The target is a VOC family protein from Limosilactobacillus, and the sequence shown may be only one domain of it. VOC proteins share a common fold, and many of them are metal-dependent enzymes.

Target sequence: MRMRRLDDITIFVRDLEKSRLFYHELFDMPIIDDQSAADLVTVRCGHQLIRLRAADEAHQSMIGKAAFSMVARDSMHDIVHHFISYEVDVKEQPHQANGAEGAMEEIKIADPDNNTINVVVYQNK

Where does the binder sit? The site is built mostly from two helical stretches of the target, one from Glu17 to Leu26 and one from His81 to Tyr86, with loop residues Asp28, Glu87, Val88 and Asp89 beside them. Its chemistry is mixed. Leu21, Phe22, Leu26, Ile84 and Val88 are greasy, and Tyr86 is aromatic. Glu17, Glu25, Asp28, Glu87 and Asp89 are acidic, while Lys18 and Arg20 are basic.

The binder is a minibinder of 71 residues. It meets the site mainly through its helix 1, its helix 4 and the loop just before helix 4.

Starting binder: DFVARVLSFRDYLARRLKDRGEREDFLEVIARHRDASAEEFARALLAFFREKNGGRSSFFAERLLDKARAQ

Predicted structure:
Amino acid sequence: MRMRRLDDITIFVRDLEKSRLFYHELFDMPIIDDQSAADLVTVRCGHQLIRLRAADEAHQSMIGKAAFSMVARDSMHDIVHHFISYEVDVKEQPHQANGAEGAMEEIKIADPDNNTINVVVYQNK
Amino acid sequence: DFVARVLSFRDYLARRLKDRGEREDFLEVIARHRDASAEEFARALLAFFREKNGGRSSFFAERLLDKARAQ
């Protein structure tokens, strides 16, 4: 058996509407399935999905425990400008790193539940 | 503090709005409330976005209100 790619991730959230606004508006991610009455909103990030699930009592400990990276095509300069203008909490300023496609630059931000979101730009592609 | 940043980024934020009427209304809300308290400024923007979004809020306005209340 050979896995091809990640299909989705699920993030347990405290406030579903606040997280929906964050992912949809800040990152321009389309909402492809809005089941807010069932405590679930799904947004698209390229070829993957992010499922935002309001944490029930059994999943409260999952809130704020996610960390993941998303690739942007914008320049790091424009990404920083965008985050400043939207008052985003930056955890780590831009720095060099290595990712799945090689050398990259990344910035670490907080989402509404203080999950660490790495926004990355690959060099020389 | 954040009011000054919104004032310096107002043209960038306005360009994110889809049509000219929305941009002009946004800039007027900012101009009208520039000397208000941070909480009053944030609430004015929240009301603007809720009106434009059919009652739904905006990430930006909710963020500003949270920051104003934390001060």

Everything below, structures and outcomes alike, is a model's computed opinion and not a bench measurement, so whether any of these designs really binds is unknown. Each mutant is compared with the running best, which at the outset is the starting binder.

## Trial 1: F9T + F60Q

What happens when two aromatic residues of the binder, Phe9 on helix 1 and Phe60 on helix 4, become the smaller Thr and the polar Gln?

Prediction: binding is greatly reduced, and the running best stays as it is. Before the swaps, Phe9 packs against the target's His81, Ile84 and Ser85, while Phe60 packs against Tyr86. Afterwards the model finds no clear placement for either new side chain. A likely reason is the loss of greasy, aromatic surface, but the pair was changed together, so neither swap can be blamed alone.

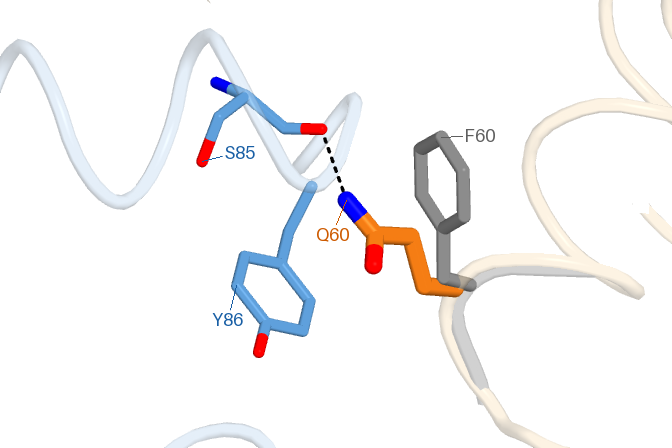
Close-up of F60Q, with the old side chain in gray, the new one in orange and the target's Ser85 and Tyr86 in blue. The close-ups each come from a single predicted structure, whose polar contacts are dashed; only those that persist from model to model count as bonds in the text.

## Trial 2: R16K + S58N

Can Lys stand in for Arg16 on helix 1, since both are positive, while Ser58 in the loop grows into Asn?

Prediction: this mutant is a poorer binder, and neither swap is kept. In the running best, the side chain of Arg16 hydrogen-bonds to the backbone of the target's Glu25 and to Tyr86, forms a salt bridge with Asp28 and packs on Tyr86. Ser58 only grazes Leu21 and Glu25. The mutant's new side chains have no reliable position. Lys keeps the charge but has fewer hydrogen-bonding groups than Arg, which may matter here, though Asn58 could equally share the blame.

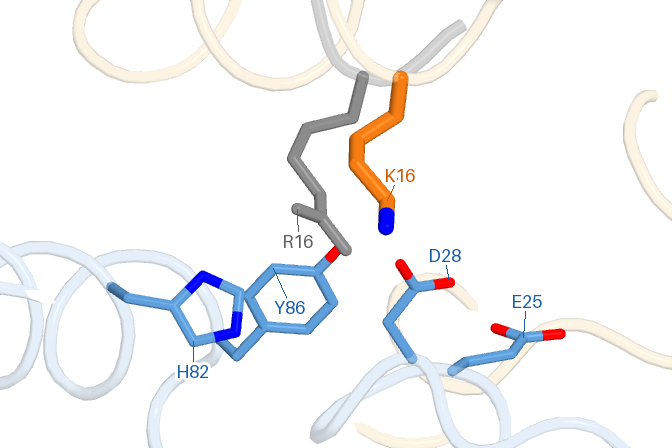
Close-up of R16K with the target's Glu25, Asp28, His82 and Tyr86.

## Trial 3: R56Y

Arg56 sits in the binder's loop before helix 4. What if its charge is traded for the aromatic ring of Tyr?

Prediction: the mutant falls far behind, and Arg56 stays. Arg56 forms salt bridges with the target's Glu17 and Asp34. It also packs on Arg20, even though the two carry like charges. Tyr56 gets no dependable placement. The probable cost is the positive charge, which Tyr cannot offer to the acidic pair.

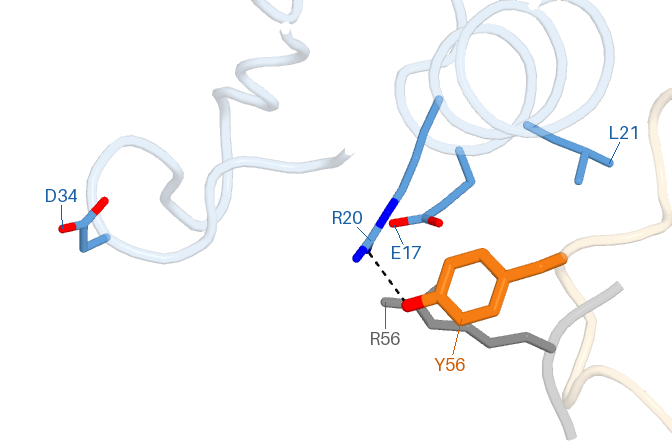
Close-up of R56Y with the target's Glu17, Arg20, Leu21 and Asp34.

## Trial 4: S58H

Ser58, in the same loop, is small. Is there room for the larger ring of His?

Prediction: the swap is expected to hurt, and Ser58 remains. The Ser it replaces makes only slight contact with the target's Leu21 and Glu25, so little direct contact is at stake. The model cannot settle where His58 goes. Size is a plausible culprit, since His is much bulkier than Ser, but the contacts do not prove it.

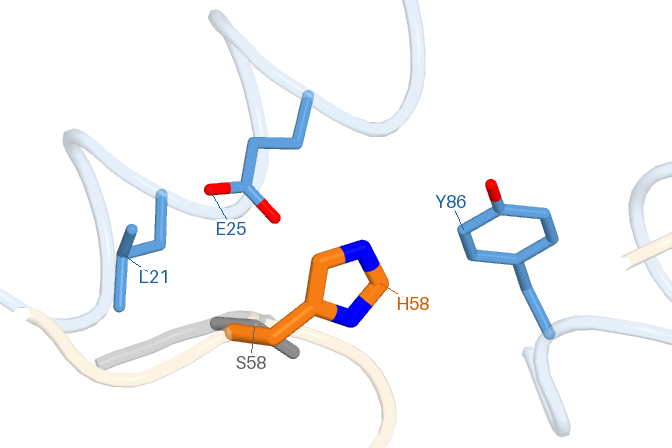
Close-up of S58H with the target's Leu21, Glu25 and Tyr86.

## Trial 5: F59I

Phe59 lies on helix 4. Does Ile, also greasy but without a ring, do the same job?

Prediction: binding is sharply reduced, and Phe59 is retained. Phe59 packs against five target residues, Leu21, Phe22, Glu25, Tyr86 and Val88, and its backbone hydrogen-bonds to Glu25. Ile59 has no well-defined pose. Ile is smaller and not aromatic, so it probably fills this greasy patch less well.

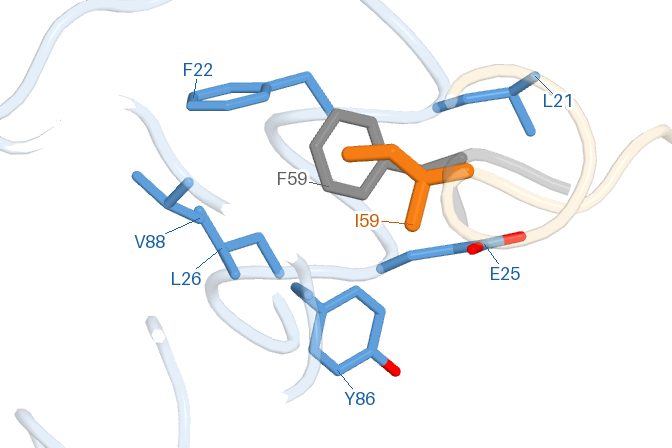
Close-up of F59I with the target's Leu21, Phe22, Glu25, Leu26, Tyr86 and Val88.

## Trial 6: R16A

What is left at position 16 of helix 1 if Arg is cut back to Ala?

Prediction: the mutant comes out far behind, so Arg16 stays. The long side chain had reached the backbone of the target's Glu25, the acidic Asp28 and the ring of Tyr86. Ala has no charge and no polar group to replace those contacts, which is the likely reason for the drop. The mutant's own pose at this position is uncertain.

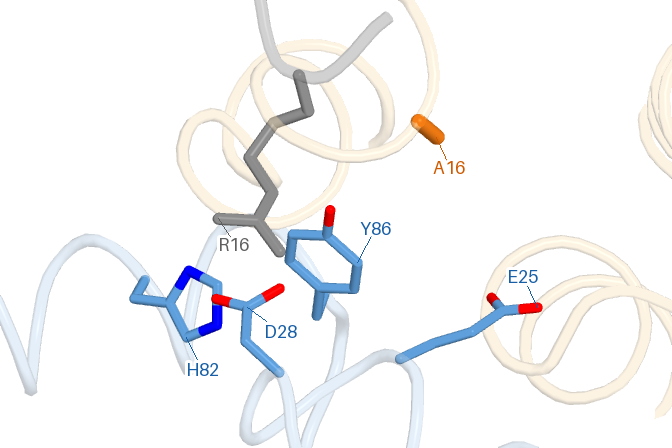
Close-up of R16A, laid onto the earlier design's pose, with the target's Glu25, Asp28, His82 and Tyr86.

## Trial 7: R56I

Back in the loop, can a greasy Ile replace Arg56?

Prediction: this is a much poorer binder, and the swap is dropped. The contacts at risk are the salt bridges to the target's Glu17 and Asp34 and the packing on Arg20. The model offers no trustworthy position for Ile56. As an uncharged side chain, Ile cannot pair with those acids, and that probably accounts for much of the loss.

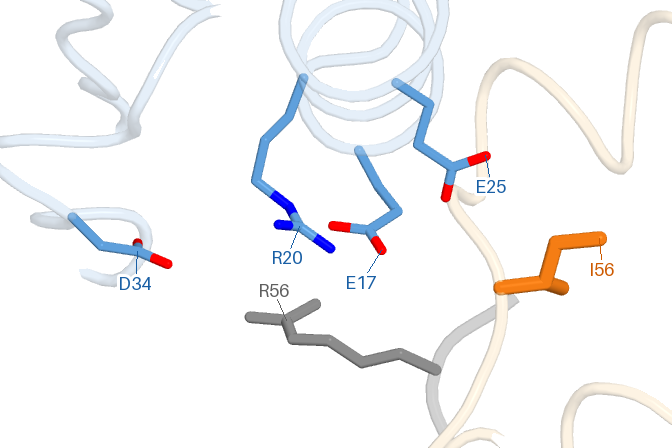
Close-up of R56I, laid onto the earlier design's pose, with the target's Glu17, Arg20, Glu25 and Asp34.

## Trial 8: F2W + L13F

Would larger aromatics help on helix 1, with Phe2 becoming Trp and Leu13 becoming Phe?

Prediction: binding is greatly reduced, and both swaps are left behind. Phe2 only brushes the target's Glu87, whereas Leu13 packs on Ser85 and Tyr86. Neither new ring finds a clear position. Extra bulk may be hard to fit, but the two swaps came together and cannot be separated.

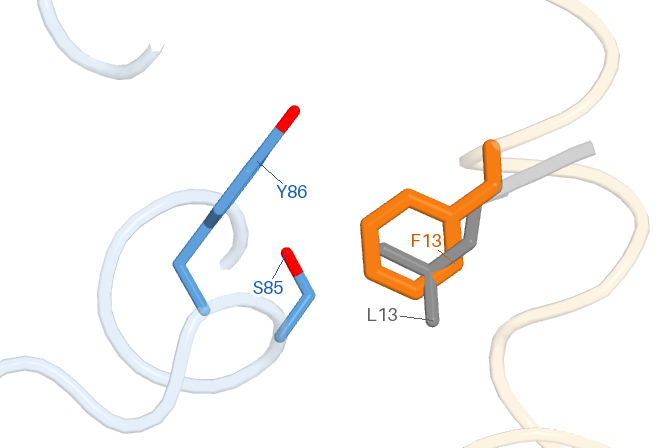
Close-up of L13F with the target's Ser85 and Tyr86.

## Trial 9: L17F

Leu17 is in a binder loop and has no steady contact with the target. Does it matter if it becomes Phe?

Prediction: the mutant comes out far ahead, and L17F is carried forward in the new running best. Phe17 has no steady target contact either. Elsewhere, Ser58 gains a hydrogen bond to the target's Glu25, while Arg16 loses its packing on Tyr86. These small shifts do not explain so large a gain. An effect within the binder itself is possible, but the contacts cannot show it.

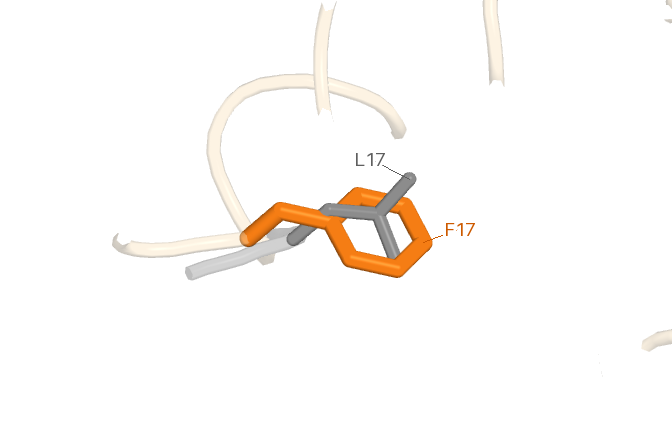
Close-up of L17F, where no target residue is close enough to be drawn.

## Trial 10: R15G

Arg15 sits on helix 1, also without steady target contact. What if it loses its whole side chain and becomes Gly?

Prediction: binding is improved, and R15G joins L17F in the running best. This may surprise, since Gly usually makes a helix less stable. Gly15 does not touch the target. Elsewhere, Arg5 gains packing on the target's Ile84, but Phe2 loses its packing on Glu87 and Arg63 loses its salt bridge with Asp89. On balance the contacts leave the gain unexplained.

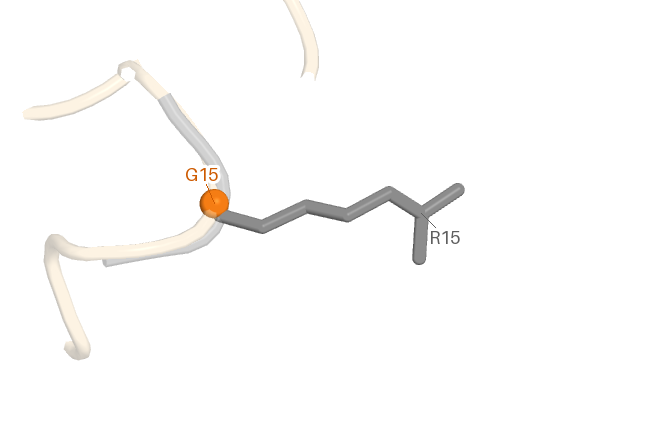
Close-up of R15G, where no target residue is close enough to be drawn.

## Trial 11: F2L + R63N

What if Phe2 on helix 1 becomes the smaller Leu, while Arg63 on helix 4 gives up its charge for the shorter, polar Asn?

Prediction: the double mutant is a better binder, and both swaps are carried forward. Leu2 now packs on the target's Glu87, which Phe2 barely met. Arg63 had packed on Glu87 and hydrogen-bonded to its backbone; the Asn63 side chain hydrogen-bonds to the backbones of both Tyr86 and Glu87. Around them, Phe59 gains packing on Leu26, Lys67 trades its salt bridge with Glu87 for one with Asp89, and Arg5 loses its packing on Ile84. Asn's polar group seems to suit exposed backbone, but the credit cannot be divided between the swaps.

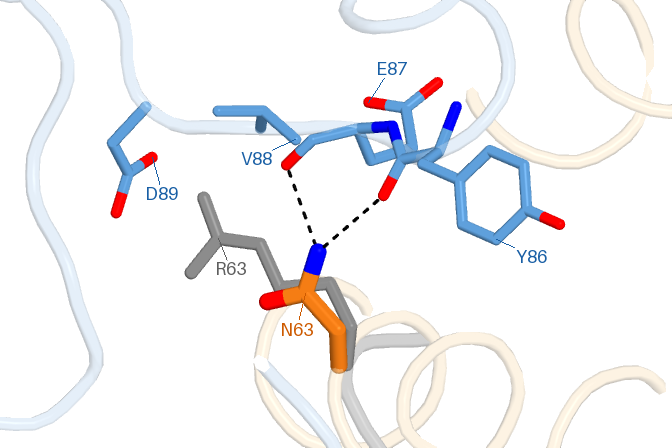
Close-up of R63N with the target's Tyr86, Glu87, Val88 and Asp89.

## Trial 12: S58Q

With the running best now changed at four positions, does Ser58 tolerate the longer, polar Gln?

Prediction: the mutant falls far behind, and Ser58 stays. Yet Gln58 packs on the target's Glu25, which is more than the light touch Ser58 had on Leu21 and Glu25. At the same time, the neighboring Phe60 loses its backbone hydrogen bond to Glu25. Perhaps the larger side chain disturbs a tight spot, so that its own new contact does not pay.

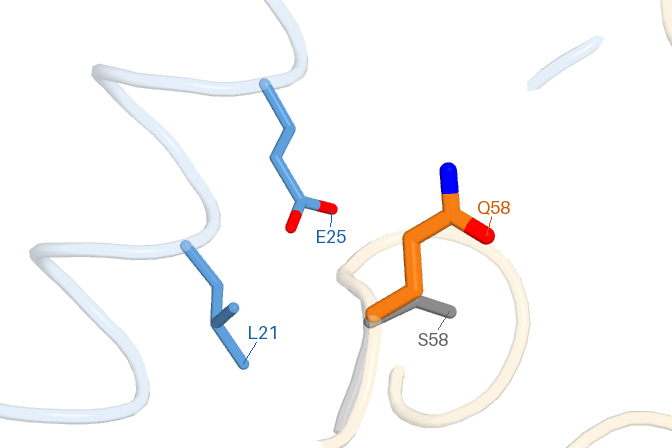
Close-up of S58Q with the target's Leu21 and Glu25.

## Trial 13: F60I

Phe60 on helix 4 is greasy and aromatic. Is greasy alone enough, as in Ile?

Prediction: binding is reduced, and Phe60 is kept. Ile60 still packs on the target's Tyr86, but the backbone hydrogen bond from position 60 to Glu25 is gone. Gains nearby, with Phe59 packing on Val88 and Leu64 on Glu87, do not make up for it. The missing aromatic ring may matter beside Tyr86.

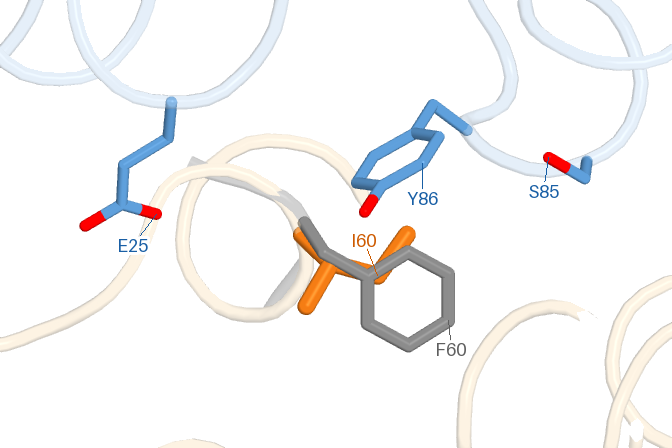
Close-up of F60I with the target's Glu25, Ser85 and Tyr86.

## Trial 14: F9S

Phe9 on helix 1 has a large greasy ring. What does the interface lose if that becomes a small, polar Ser?

Prediction: binding is essentially unchanged, and the running best keeps Phe9. The contacts do shrink: Phe9 packs on the target's His81, Ile84 and Ser85, and Ser9 only on Ser85. Phe59 gains packing on Val88, which may offset part of the loss. This ring appears to contribute less than its contacts suggest.

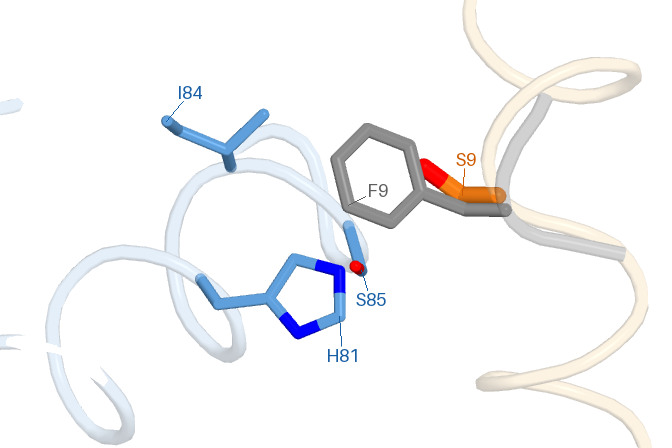
Close-up of F9S with the target's His81, Ile84 and Ser85.

## Trial 15: F59D

What if Phe59 on helix 4 is replaced by the negatively charged Asp?

Prediction: the swap is expected to hurt badly, and Phe59 stays. In the running best, Phe59 packs on the target's Leu21, Phe22, Glu25, Leu26 and Tyr86, with a backbone hydrogen bond to Glu25. Asp59 has no settled pose. A small charged group is a poor match for greasy neighbors, and it would carry the same charge as Glu25.

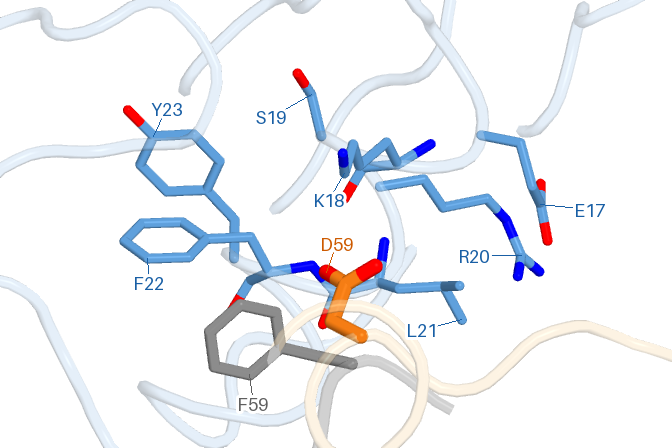
Close-up of F59D, laid onto the earlier design's pose, with the target's Glu17, Lys18, Ser19, Arg20, Leu21, Phe22 and Tyr23.

## Trial 16: R56M

Met is long and flexible, but uncharged. Can it replace Arg56 in the loop?

Prediction: the mutant is a poorer binder, so Arg56 stays. Arg56 has a salt bridge with the target's Glu17 and packs on Arg20; Met56 just skims both. Length without positive charge seems not to be enough.

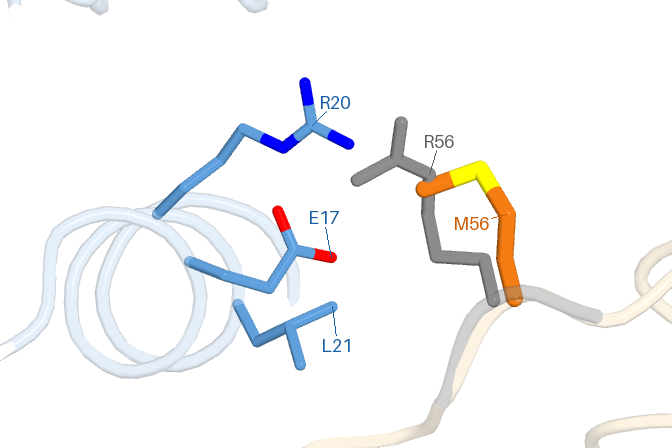
Close-up of R56M with the target's Glu17, Arg20 and Leu21.

## The overall best

The overall best is the running best from trial 11, which carries L17F, R15G, F2L and R63N. It is predicted to be a far better binder than the starting design, and the model is confident of its interface.

Final binder: DLVARVLSFRDYLAGRFKDRGEREDFLEVIARHRDASAEEFARALLAFFREKNGGRSSFFAENLLDKARAQ

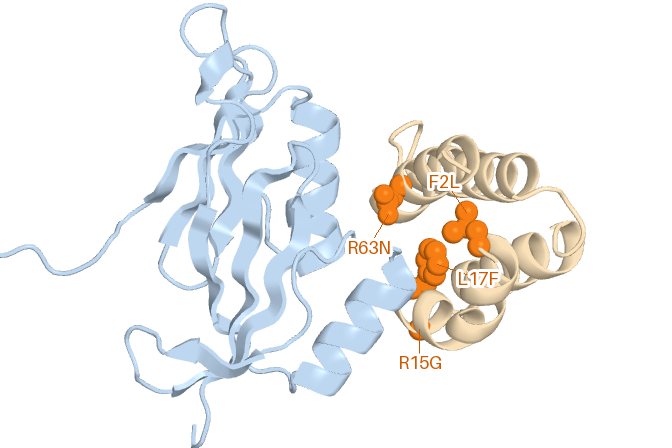
The whole final complex, with the target in pale blue, the binder in pale orange and the side chains that differ from the start as orange spheres.

## What this target wants from a binder

Which positions carry the interface? The predictions point first to Phe59, which favors a large aromatic side chain against the target's Leu21, Phe22, Leu26 and Tyr86; both Ile and Asp are far worse. Phe60 also seems best left aromatic beside Tyr86, since Ile alone is worse and Gln fails in a pair.

Arg56 and Arg16 answer the acidic parts of the site. At 56, Tyr, Ile and Met all lose, which favors a positive charge facing Glu17. At 16, Ala is far worse, while the verdict on Lys is clouded by its partner swap. Ser58 is best kept small: His and Gln both lose, and so does Asn, though only alongside R16K.

Near Glu87, Leu2 and Asn63 are favored as a pair, with their separate shares unknown. Phe9 looks more tolerant, as Ser there changes little. Tyr12, Asp66 and Lys67 also make contacts in the final model, including Asp66's salt bridge with Lys18, but they were never varied.

What should be avoided? The predictions speak against removing the charge at 56, putting a negative charge at 59 and adding bulk at 58. They also favor looking beyond direct contact: L17F and R15G both help without touching the target, for reasons the contacts do not reveal.